Target, immunity protein 49 of a polymorphic toxin system from Mycobacteriales (possibly a single domain of it): MASNKGNNRKRRADKQKARDQRRASSRTEFVLNPTLEKAFIDWLPESEFADEMTPEQAVGGIGPVLGMIAHGNPRFSATAWTMADLDVFAAFLDDVEANGSEVDLQVSDGLQLAAMAWLHFLDKTDRWTGTDANWDYCTGMLGFDRLDVPPIRTPSMIELDLVEPEVESEALGALPLMARLTTVLEWVGAGVDVTESGALSVDDTVELAAELGFDIGDRPDSMYDLSGVAIPWTVLTSVGLVAVEGQRAAATDRATLWSDGDLQVRRETLTETIGAELMDYLSTDISRDGGFIVLQLLLAGMTDEPLSPVDPVDDEYDDQQTVFAKTFASVLARRFVDDGYFVLVDGLLEVPAPLRPAILAGIPDLSDDDEFADLDDV

Starting minibinder, 68 residues: MKRRYLSGKQMVKLFKELIFFLEDADDDDDEWSEDEIAYIYDVLRDDFGMSDEQAERFLDRLEKFRRR

Predicted starting complex, target first:
């Protein structure tokens, strides 16, 4: 992190003017320009913050923030925050974090949200008048990127172009997934024993992992500890290519459709695979945010605004949880490139058009999930 | 291309090992040993697929997180 001591701020050229302004400021509350305030109020209902705060809440939040900074800096400009200006607010947030009551924390969260909304307002309406360096510092410390933040998407927002069935079928058939599922289906054959839950034994799981060509590391405690086996197995049973009866699993008559390259069966297997791969990340606290990032990459990759691959260390101001989330996302997104669900086009992750119907159908809609309830506000 | 296909659960296990290094109970002036750094670097490059530059930046970030 950059050490900003502010050693040079004492060497201002106009010392007399600063003293006069400081004297006036210490006697007068900071007053936000009414025209600028109105622009913020008018912008807010059309912004990504519309469902998070009312105009009254936003004005009630930004006033104290700007006033706090202005009290310590007679030259403060609401459109040109400096590093020292943000540090005043950051120190307040840190103090509340360390020493505040639950009510203090709620107020502090509201003030931070108002500050973020304010800086987004300045950016979106081209009203920031500070330096790029100060912008990067302020937005970095508040935890957002000044560059356009990609919109949060849900599967229902995606509109797909029609794809000819023959083109879709050929694209599905070329996926590495199809070879993997064929390997598992042939390995099962006329039947294998399963546990009471319908899972493969640990010995069979290890054997199948070797057939699929991946290194398992330590011996697992159950099939479910190896998603590289568990997911193909679950997909085959979910789509009815493998049936479990009692403690026995076998390929079904539907395997003929698989051998014939049936479009619907191929589509179902990809749909179930995408859902299972995403839920493998989304169902565990430490990987959940990484799973959400890849979910967003998939949705963006189906639009005319695809996103770049994840770099876990692209923002020096990211906290530990964000760096870890980006790392999880980077690993999963790389696997999706290797599996053909993403293609890199000019450095951006696109979902191939013929695969979009099956992949989109597999993406869970998290807008109704309590753990992701805040997604509804965007 | 070294092929350790890491499931989400294997990723969680590796991250829990890294968190354990971050949460060393006897945390005076301990620095990671050369063997620990080499292990972490191998995971970052070979399992997580990071470039050399990314892995160096990630190690720097882990060190900062550890000292907080």
């Amino acid at each position: 992190m950059a050490s900003n001591k502010g050693n040079n701020r004492k060497r201002r050229a106009d010392k007399q003017k600063a003293r006069d302004q400081r004297r006036a400021s210490s006697r007068t509350e900071f007053v936000l320009n009414p025209t600028l305030e109105k622009a913020f109020i008018d912008w807010l209902p059309e912004s990504e913050f519309a469902d998070e705060m009312t105009p009254e809440q936003a004005v009630g939040g930004i006033g104290p923030v700007l006033g706090m900074i202005a009290h310590g800096n007679p030259r403060f400009s609401a459109t040109a925050w400096t590093m020292a200006d943000l540090d005043v607010f950051a120190a307040f947030l840190d103090d509340v974090e360390a020493n505040g009551s639950e009510v203090d924390l709620q107020v502090s969260d509201g003030l931070q949200l108002a500050a973020m909304a304010w800086l987004h307002f300045l950016d979106k309406t081209d009203r920031w008048t500070g330096t790029d360096a100060n912008w990067d510092y302020c937005t970095g410390m508040l935890g957002f990127d000044r560059l356009d933040v990609p919109p949060i998407r849900t599967p229902s927002m995606i509109e797909l172009d029609l794809v000819e069935p023959e083109v879709e079928s050929e694209a599905l058939g070329a996926l590495p997934l199809m070879a993997r599922l064929t390997t598992v289906l042939e390995w099962v054959g006329a039947g294998v024993d399963v546990t009471e839950s319908g899972a493969l034994s640990v010995d069979d799981t290890v054997e199948l992992a070797a057939e699929l060509g991946f290194d398992i590391g330590d011996r697992p405690d159950s099939m479910y500890d190896l998603s590289g086996v568990a997911i193909p197995w679950t997909v085959l049973t979910s789509v009815g290519l493998v049936a479990v009866e009692g403690q026995r699993a076998a390929a079904t008559d539907r395997a003929t459709l698989w051998s014939d390259g049936d479009l619907q069966v191929r589509r179902e297997t990809l749909t179930e695979t995408i859902g299972a791969e995403l839920m493998d990340y989304l169902s565990t606290d430490i990987s959940r945010d990484g799973g959400f990032i890849v979910l967003q990459l998939l949705l963006a990759g189906m639009t005319d605004e695809p996103l770049s691959p994840v770099d876990p260390v692209d923002d020096e101001y990211d906290d530990q949880q964000t760096v870890f989330a980006k790392t999880f996302a980077s690993v999963l997104a790389r696997r999706f490139v290797d599996d053909g669900y993403f293609v890199l086009v000019d450095g951006l992750l696109e979902v191939p058009a013929p695969l979009r119907p099956a992949i989109l159908a597999g993406i869970p809609d998290l807008s109704d999930d309590d753990e992701f309830a805040d997604l509804d506000d965007v | 291309m070294k092929r350790r296909y890491l499931s989400g659960k294997q990723m969680v296990k590796l991250f829990k090992e890294l968190i354990f290094f971050l949460e060393d109970a006897d945390d005076d002036d301990d620095e990671w040993s050369e063997d620990e750094i080499a292990y972490i670097y191998d995971v970052l490059r070979d399992d997580f697929g990071m470039s050399d530059e990314q892995a160096e930046r990630f190690l720097d970030r882990l060190e900062k997180f550890r000292r907080r």

The site joins target helices bearing D280, Y281, F324, F328, V331 and R335 with acidic loops around D215 and D311–D319. The binder meets it with an N-terminal loop and three helices. All structures are models, and every gain, loss or tie in binding is calculated rather than measured.

## Trial 1

With R4Q in the N-terminal loop and Q54P in helix 3, predicted affinity falls. R4 forms a salt bridge with target D215, which neutral glutamine only grazes. Q54 hydrogen-bonds to target D311 and rests against V313; proline loses the bond and most of that packing, and may also strain the helix. Either replacement could be responsible.

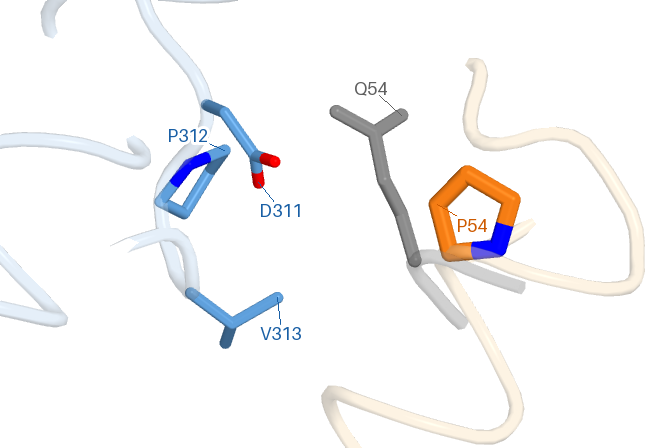
Q54P beside target D311, P312 and V313, with the old side chain gray, the new one orange and target residues blue. Each close-up shows one of several predicted models, with close polar atoms joined by dashes; some don't hold up in repeat predictions, and the text doesn't count them.

## Trial 2

G8W and F15W, both in helix 1, are predicted to diminish binding. G8 offers only a backbone hydrogen bond to target D280, whereas W8 lies against D280, Y281, T284 and S287 and forms hydrogen bonds there. W15 keeps target F324 and F328 but trades T327 for I286. The binder shifts, and Y5 loses its hydrogen bond to target R335, suggesting that the added bulk displaces it.

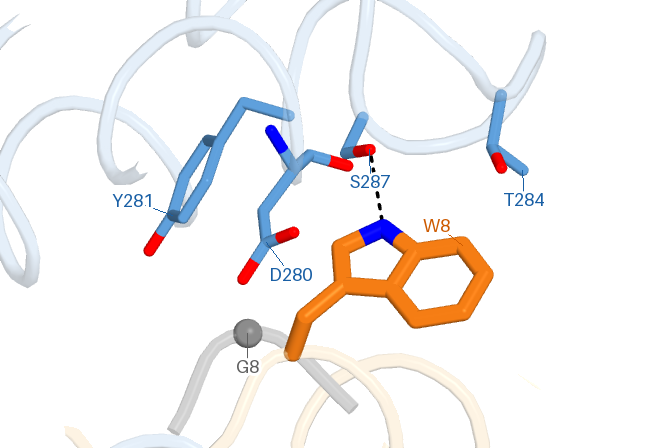
G8W with target D280, Y281, T284 and S287.

## Trial 3

The design with Y5G and S7N in the N-terminal loop is expected to be a weaker binder. Y5 lies against target F214, G228 and R335 and hydrogen-bonds to E277 and R335; glycine gives up nearly all of this. N7 keeps the serine's contact with target S227 and adds a hydrogen bond, so the missing ring is the likelier cause.

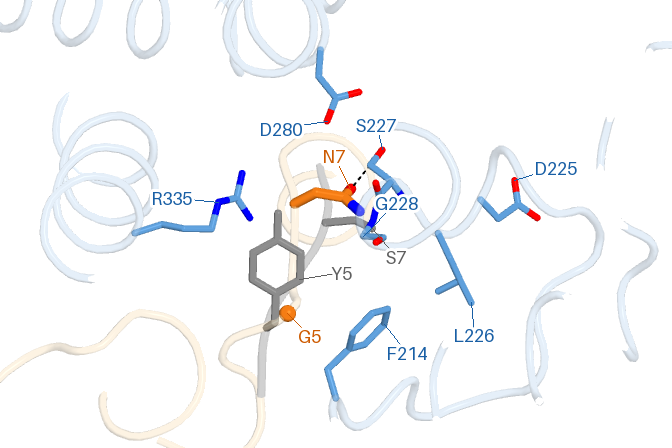
Y5G and S7N near target F214, D225–G228, D280 and R335.

## Trial 4

S7D in the loop and M11L in helix 1 are predicted to boost binding. Where serine simply rests against target S227, D7 also reaches L226 and hydrogen-bonds to the backbone of S227 and G228. L11 retains methionine's contacts with target F328 and V331 and adds L332. Both a better-anchored loop and fuller hydrophobic packing are plausible explanations. The pair enters the running best.

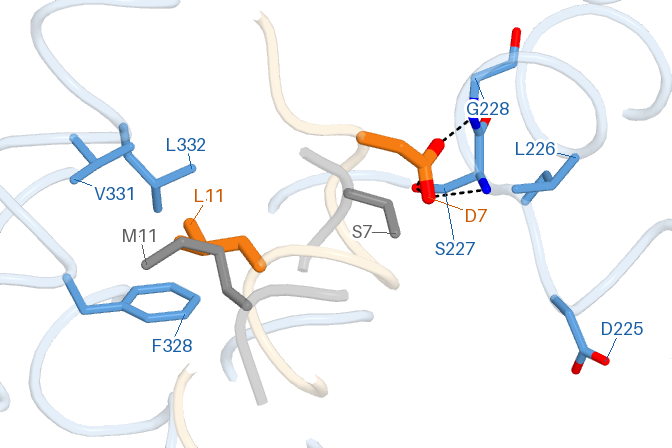
S7D and M11L with target D225–G228, F328, V331 and L332.

## Trial 5

With D7T in the loop and R61I in helix 3, predicted affinity is lower. T7 stays against target L226 and S227 but loses the bond to G228. R61 hydrogen-bonds to the backbone of target D315, E316 and D318, while isoleucine merely touches V313. A long, positive hydrogen-bond donor probably suits this acidic loop better, though the two effects are not separated.

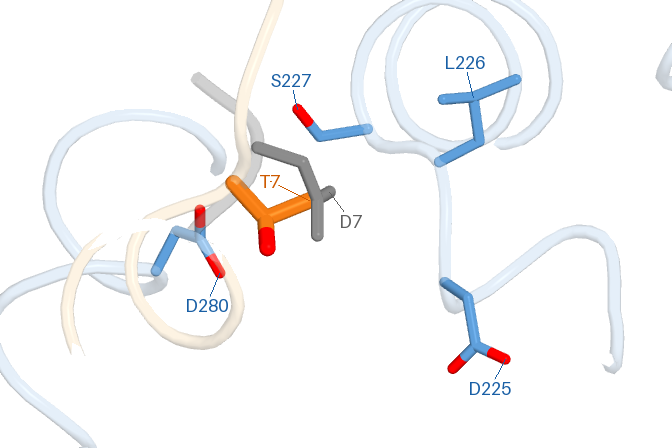
D7T near target D225, L226, S227 and D280, with the old binder laid onto the new pose.

## Trial 6

D7S restores the loop's serine, G8A and I19T alter helix 1, and predicted affinity rises. The binder shifts, and position 7 exchanges its bonds to target S227 and G228 for backbone pairing with D225. Glycine at 8 only brushes the target by now; A8 nestles against D280 and Y281, with a backbone hydrogen bond to D280. T19 largely gives up isoleucine's contacts with target I286 and F324.

Alanine may fill a small space while steadying the helix, but the credit cannot be divided. All three replacements carry forward.

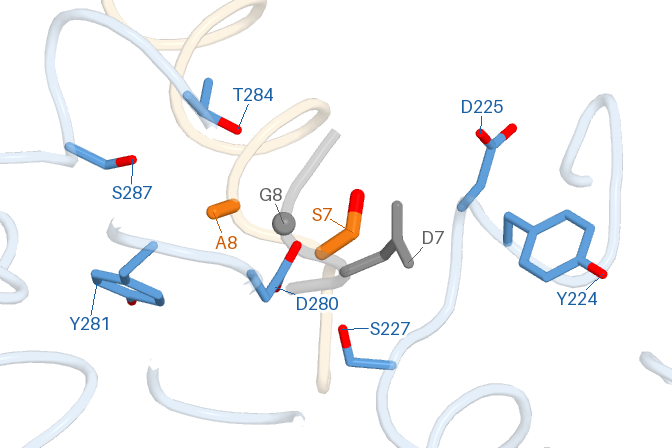
D7S and G8A near target D225, S227, D280 and Y281, with the old binder laid onto the new pose.

## Trial 7

The variant with R4Y in the loop and F48S in helix 2 is predicted to bind much more weakly. Tyrosine cannot reproduce the salt bridge from R4 to target D215. F48 covers target T327, F328 and V331, whereas serine keeps only V331 and adds a backbone hydrogen bond to S330. Uncovering this largely hydrophobic patch probably contributes to the drop.

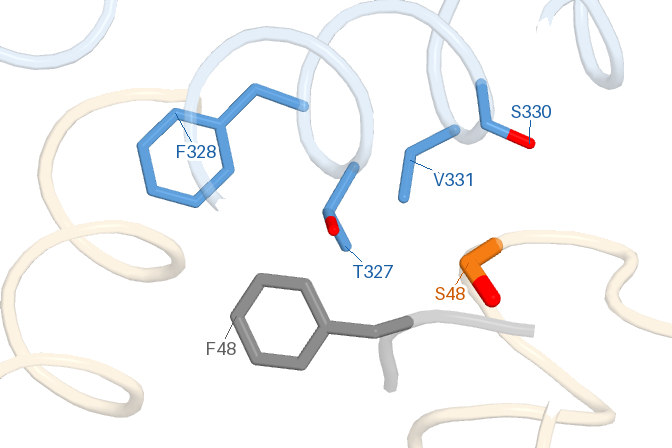
F48S with target T327, F328, S330 and V331.

## Trial 8

With L6N in the loop, V12F in helix 1 and F48I in helix 2, predicted affinity falls sharply. N6 loses the backbone hydrogen bond that L6 makes to target R335. V12 fits among target T284, I286 and F328, but the larger phenylalanine touches only I286. I48 keeps target T327 and gains a backbone bond to R334, yet loses F328 and V331. The binder also shifts, so hydrophobicity alone seems insufficient without the matching shape.

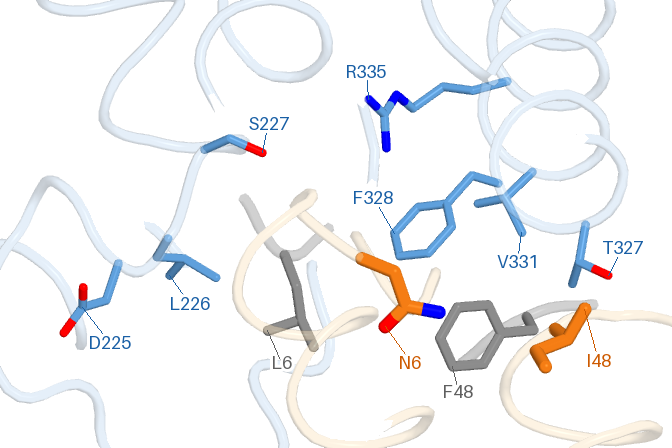
L6N and F48I near target D225–S227, T327, F328, V331 and R335.

## Trial 9

A8L and F15Y in helix 1 are predicted to diminish binding. L8 extends beyond alanine's partners, target D280 and Y281, to T284, S287 and F328, but loses the backbone bond to D280. Y15 keeps target F324 and F328 and adds I286. As in trial 2, enlarging both positions adds contact without a predicted benefit, perhaps through crowding.

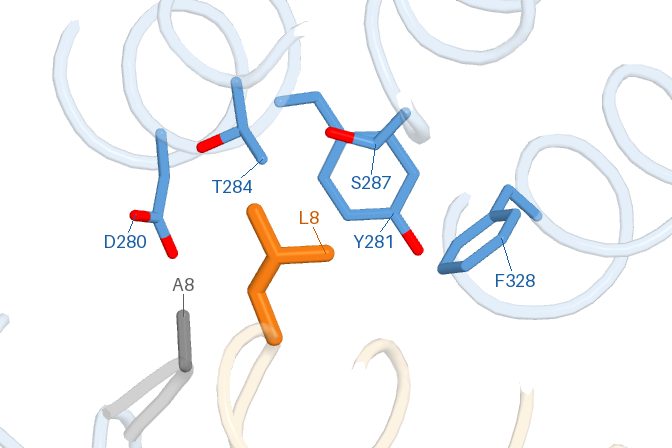
A8L with target D280, Y281, T284, S287 and F328.

## Trial 10

The design with R3N in the loop and F20K in helix 1 is expected to be a stronger binder. R3 pairs its backbone with target D215 and forms a salt bridge with D338; N3 keeps neither. Nearby, R4 loses its salt bridge to target D215 and settles against I216. Position 20 has no lasting target contact before or after.

The contacts do not explain the gain, although lysine may suit an exposed position better than phenylalanine. Both replacements join the running best.

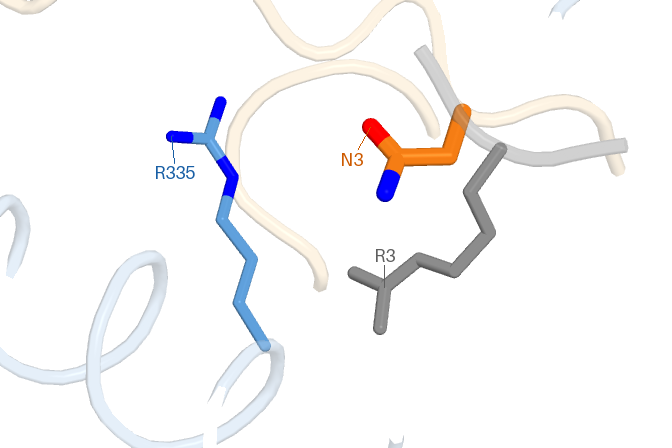
R3N near target R335, with the old binder laid onto the new pose.

## Trial 11

With D47E in helix 2 and E63F in helix 3, predicted affinity is lower. Either acid at 47 only skims target V331, and neither residue at 63 makes sustained contact. These positions offer no direct explanation, though a hydrophobic ring may be unfavorable on the binder's surface.

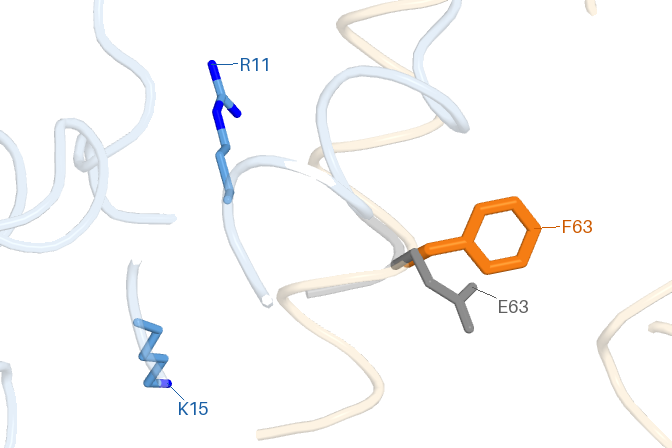
E63F with the target's R11 and K15.

## Trial 12

V12S in helix 1 and F58L in helix 3 give a design predicted to bind more weakly. Small, polar serine loosens valine's fit among target T284, I286 and F328. L58 keeps target V313 but no longer reaches V323 as the ring does, and nearby Q54 loses its hydrogen bond to target D311. Thinner packing at either position could account for the result.

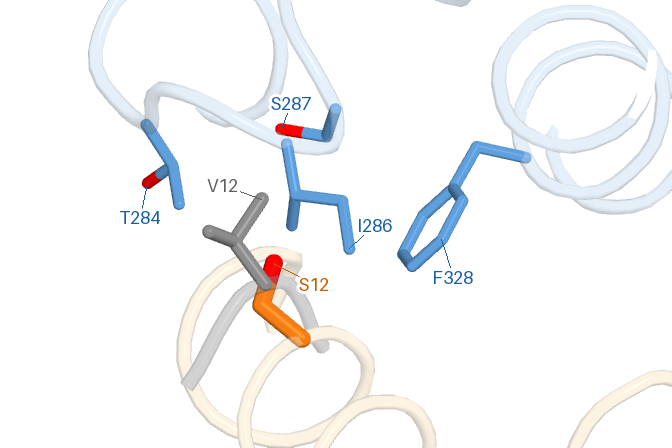
V12S with target T284, I286, S287 and F328.

## Trial 13

With D26Q in helix 1 and E63P in helix 3, predicted affinity falls. Neither position holds a target contact before or after, so the interface does not account for the loss. Proline lacks the backbone NH that a helix relies on and may disturb helix 3.

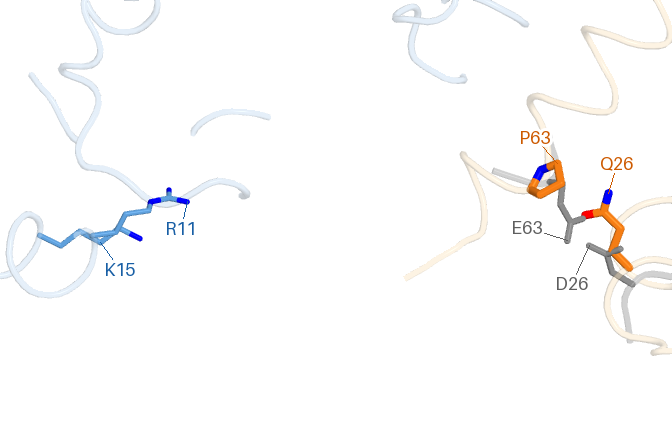
E63P and D26Q with the target's R11 and K15.

## Trial 14

S7H in the N-terminal loop and G49W just after helix 2 are predicted to diminish binding. H7 still touches target D225 but loses serine's backbone pairing with it. W49 keeps glycine's backbone bond to target R334 and adds packing against R334 and R335. The binder shifts and Y5 loses its hold on target S227, suggesting that one or both larger side chains unseat the loop.

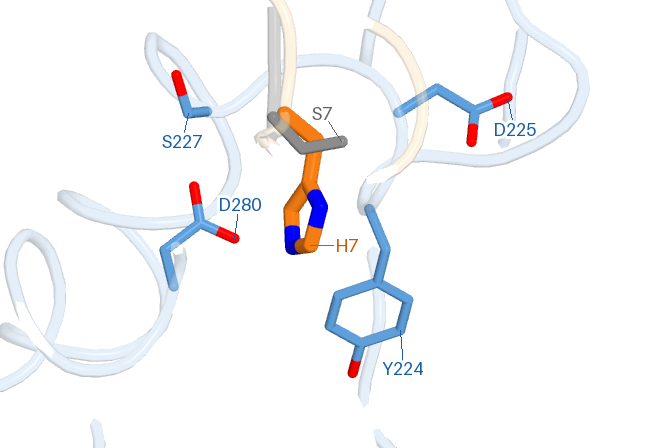
S7H near target Y224, D225, S227 and D280.

## Trial 15

With L11E in helix 1 and D28E in the loop that follows, predicted affinity is essentially unchanged. L11 rests against target F328, while E11 instead hydrogen-bonds to Y281 and forms a salt bridge with R335. These polar contacts may offset the lost packing. Position 28 remains without a lasting target contact. The running best is kept.

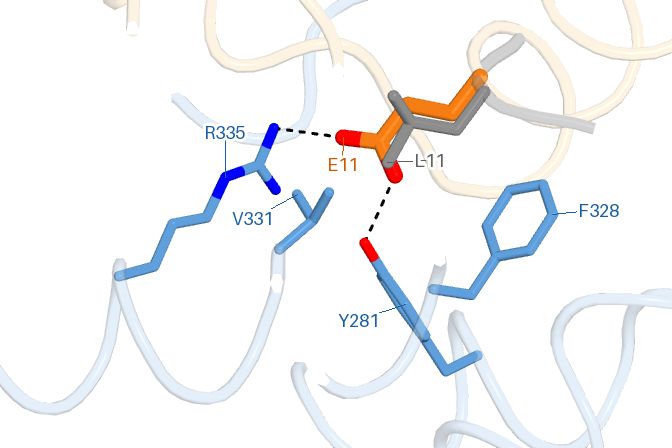
L11E with target Y281, F328, V331 and R335.

## Final design and what the target wants

The best design comes from trial 10 and differs from the start by R3N, G8A, M11L, I19T and F20K. It is predicted to bind far more tightly than the start, with a confidently modelled interface.

Final sequence: MKNRYLSAKQLVKLFKELTKFLEDADDDDDEWSEDEIAYIYDVLRDDFGMSDEQAERFLDRLEKFRRR

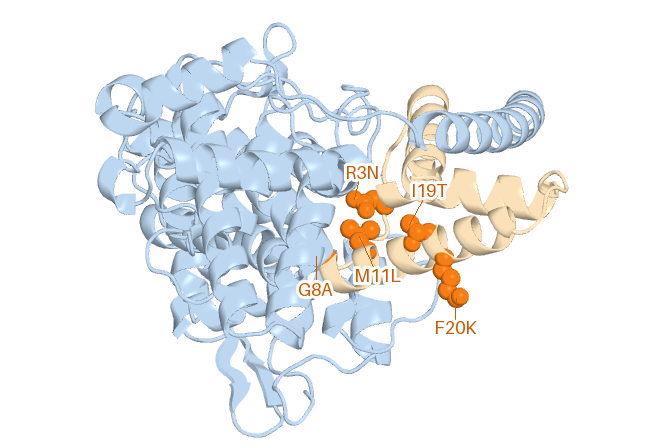
The final complex, with the target pale blue, the binder pale orange and side chains that differ from the start as orange spheres.

Every trial combines replacements, so preferences at single positions are inferences. The predictions favor a well-fitted hydrophobic center: binder V12, F15 and F48 around target F328, with F58, L62 and F65 along target V313, V323 and F324. Position 11 accommodates leucine, or a glutamate that reaches target Y281 and R335.

Around this center, they favor Y5 against target F214 and E277, backbone hydrogen bonds from L6 and S7, and a small alanine at 8 beside target D280 and Y281. On helix 3, the hydrogen-bonding side chains of Q54 and R61 suit the target's acidic loop. Salt bridges from binder positions 3 and 4 appear dispensable.

The predictions argue against enlarging 8 and 15 together, removing the rings at 5, 48 or 58, exchanging V12 for a bulky or polar residue, adding bulk at both 7 and 49, and placing proline in helix 3. Extra contacts seem to help only when the binder stays well seated.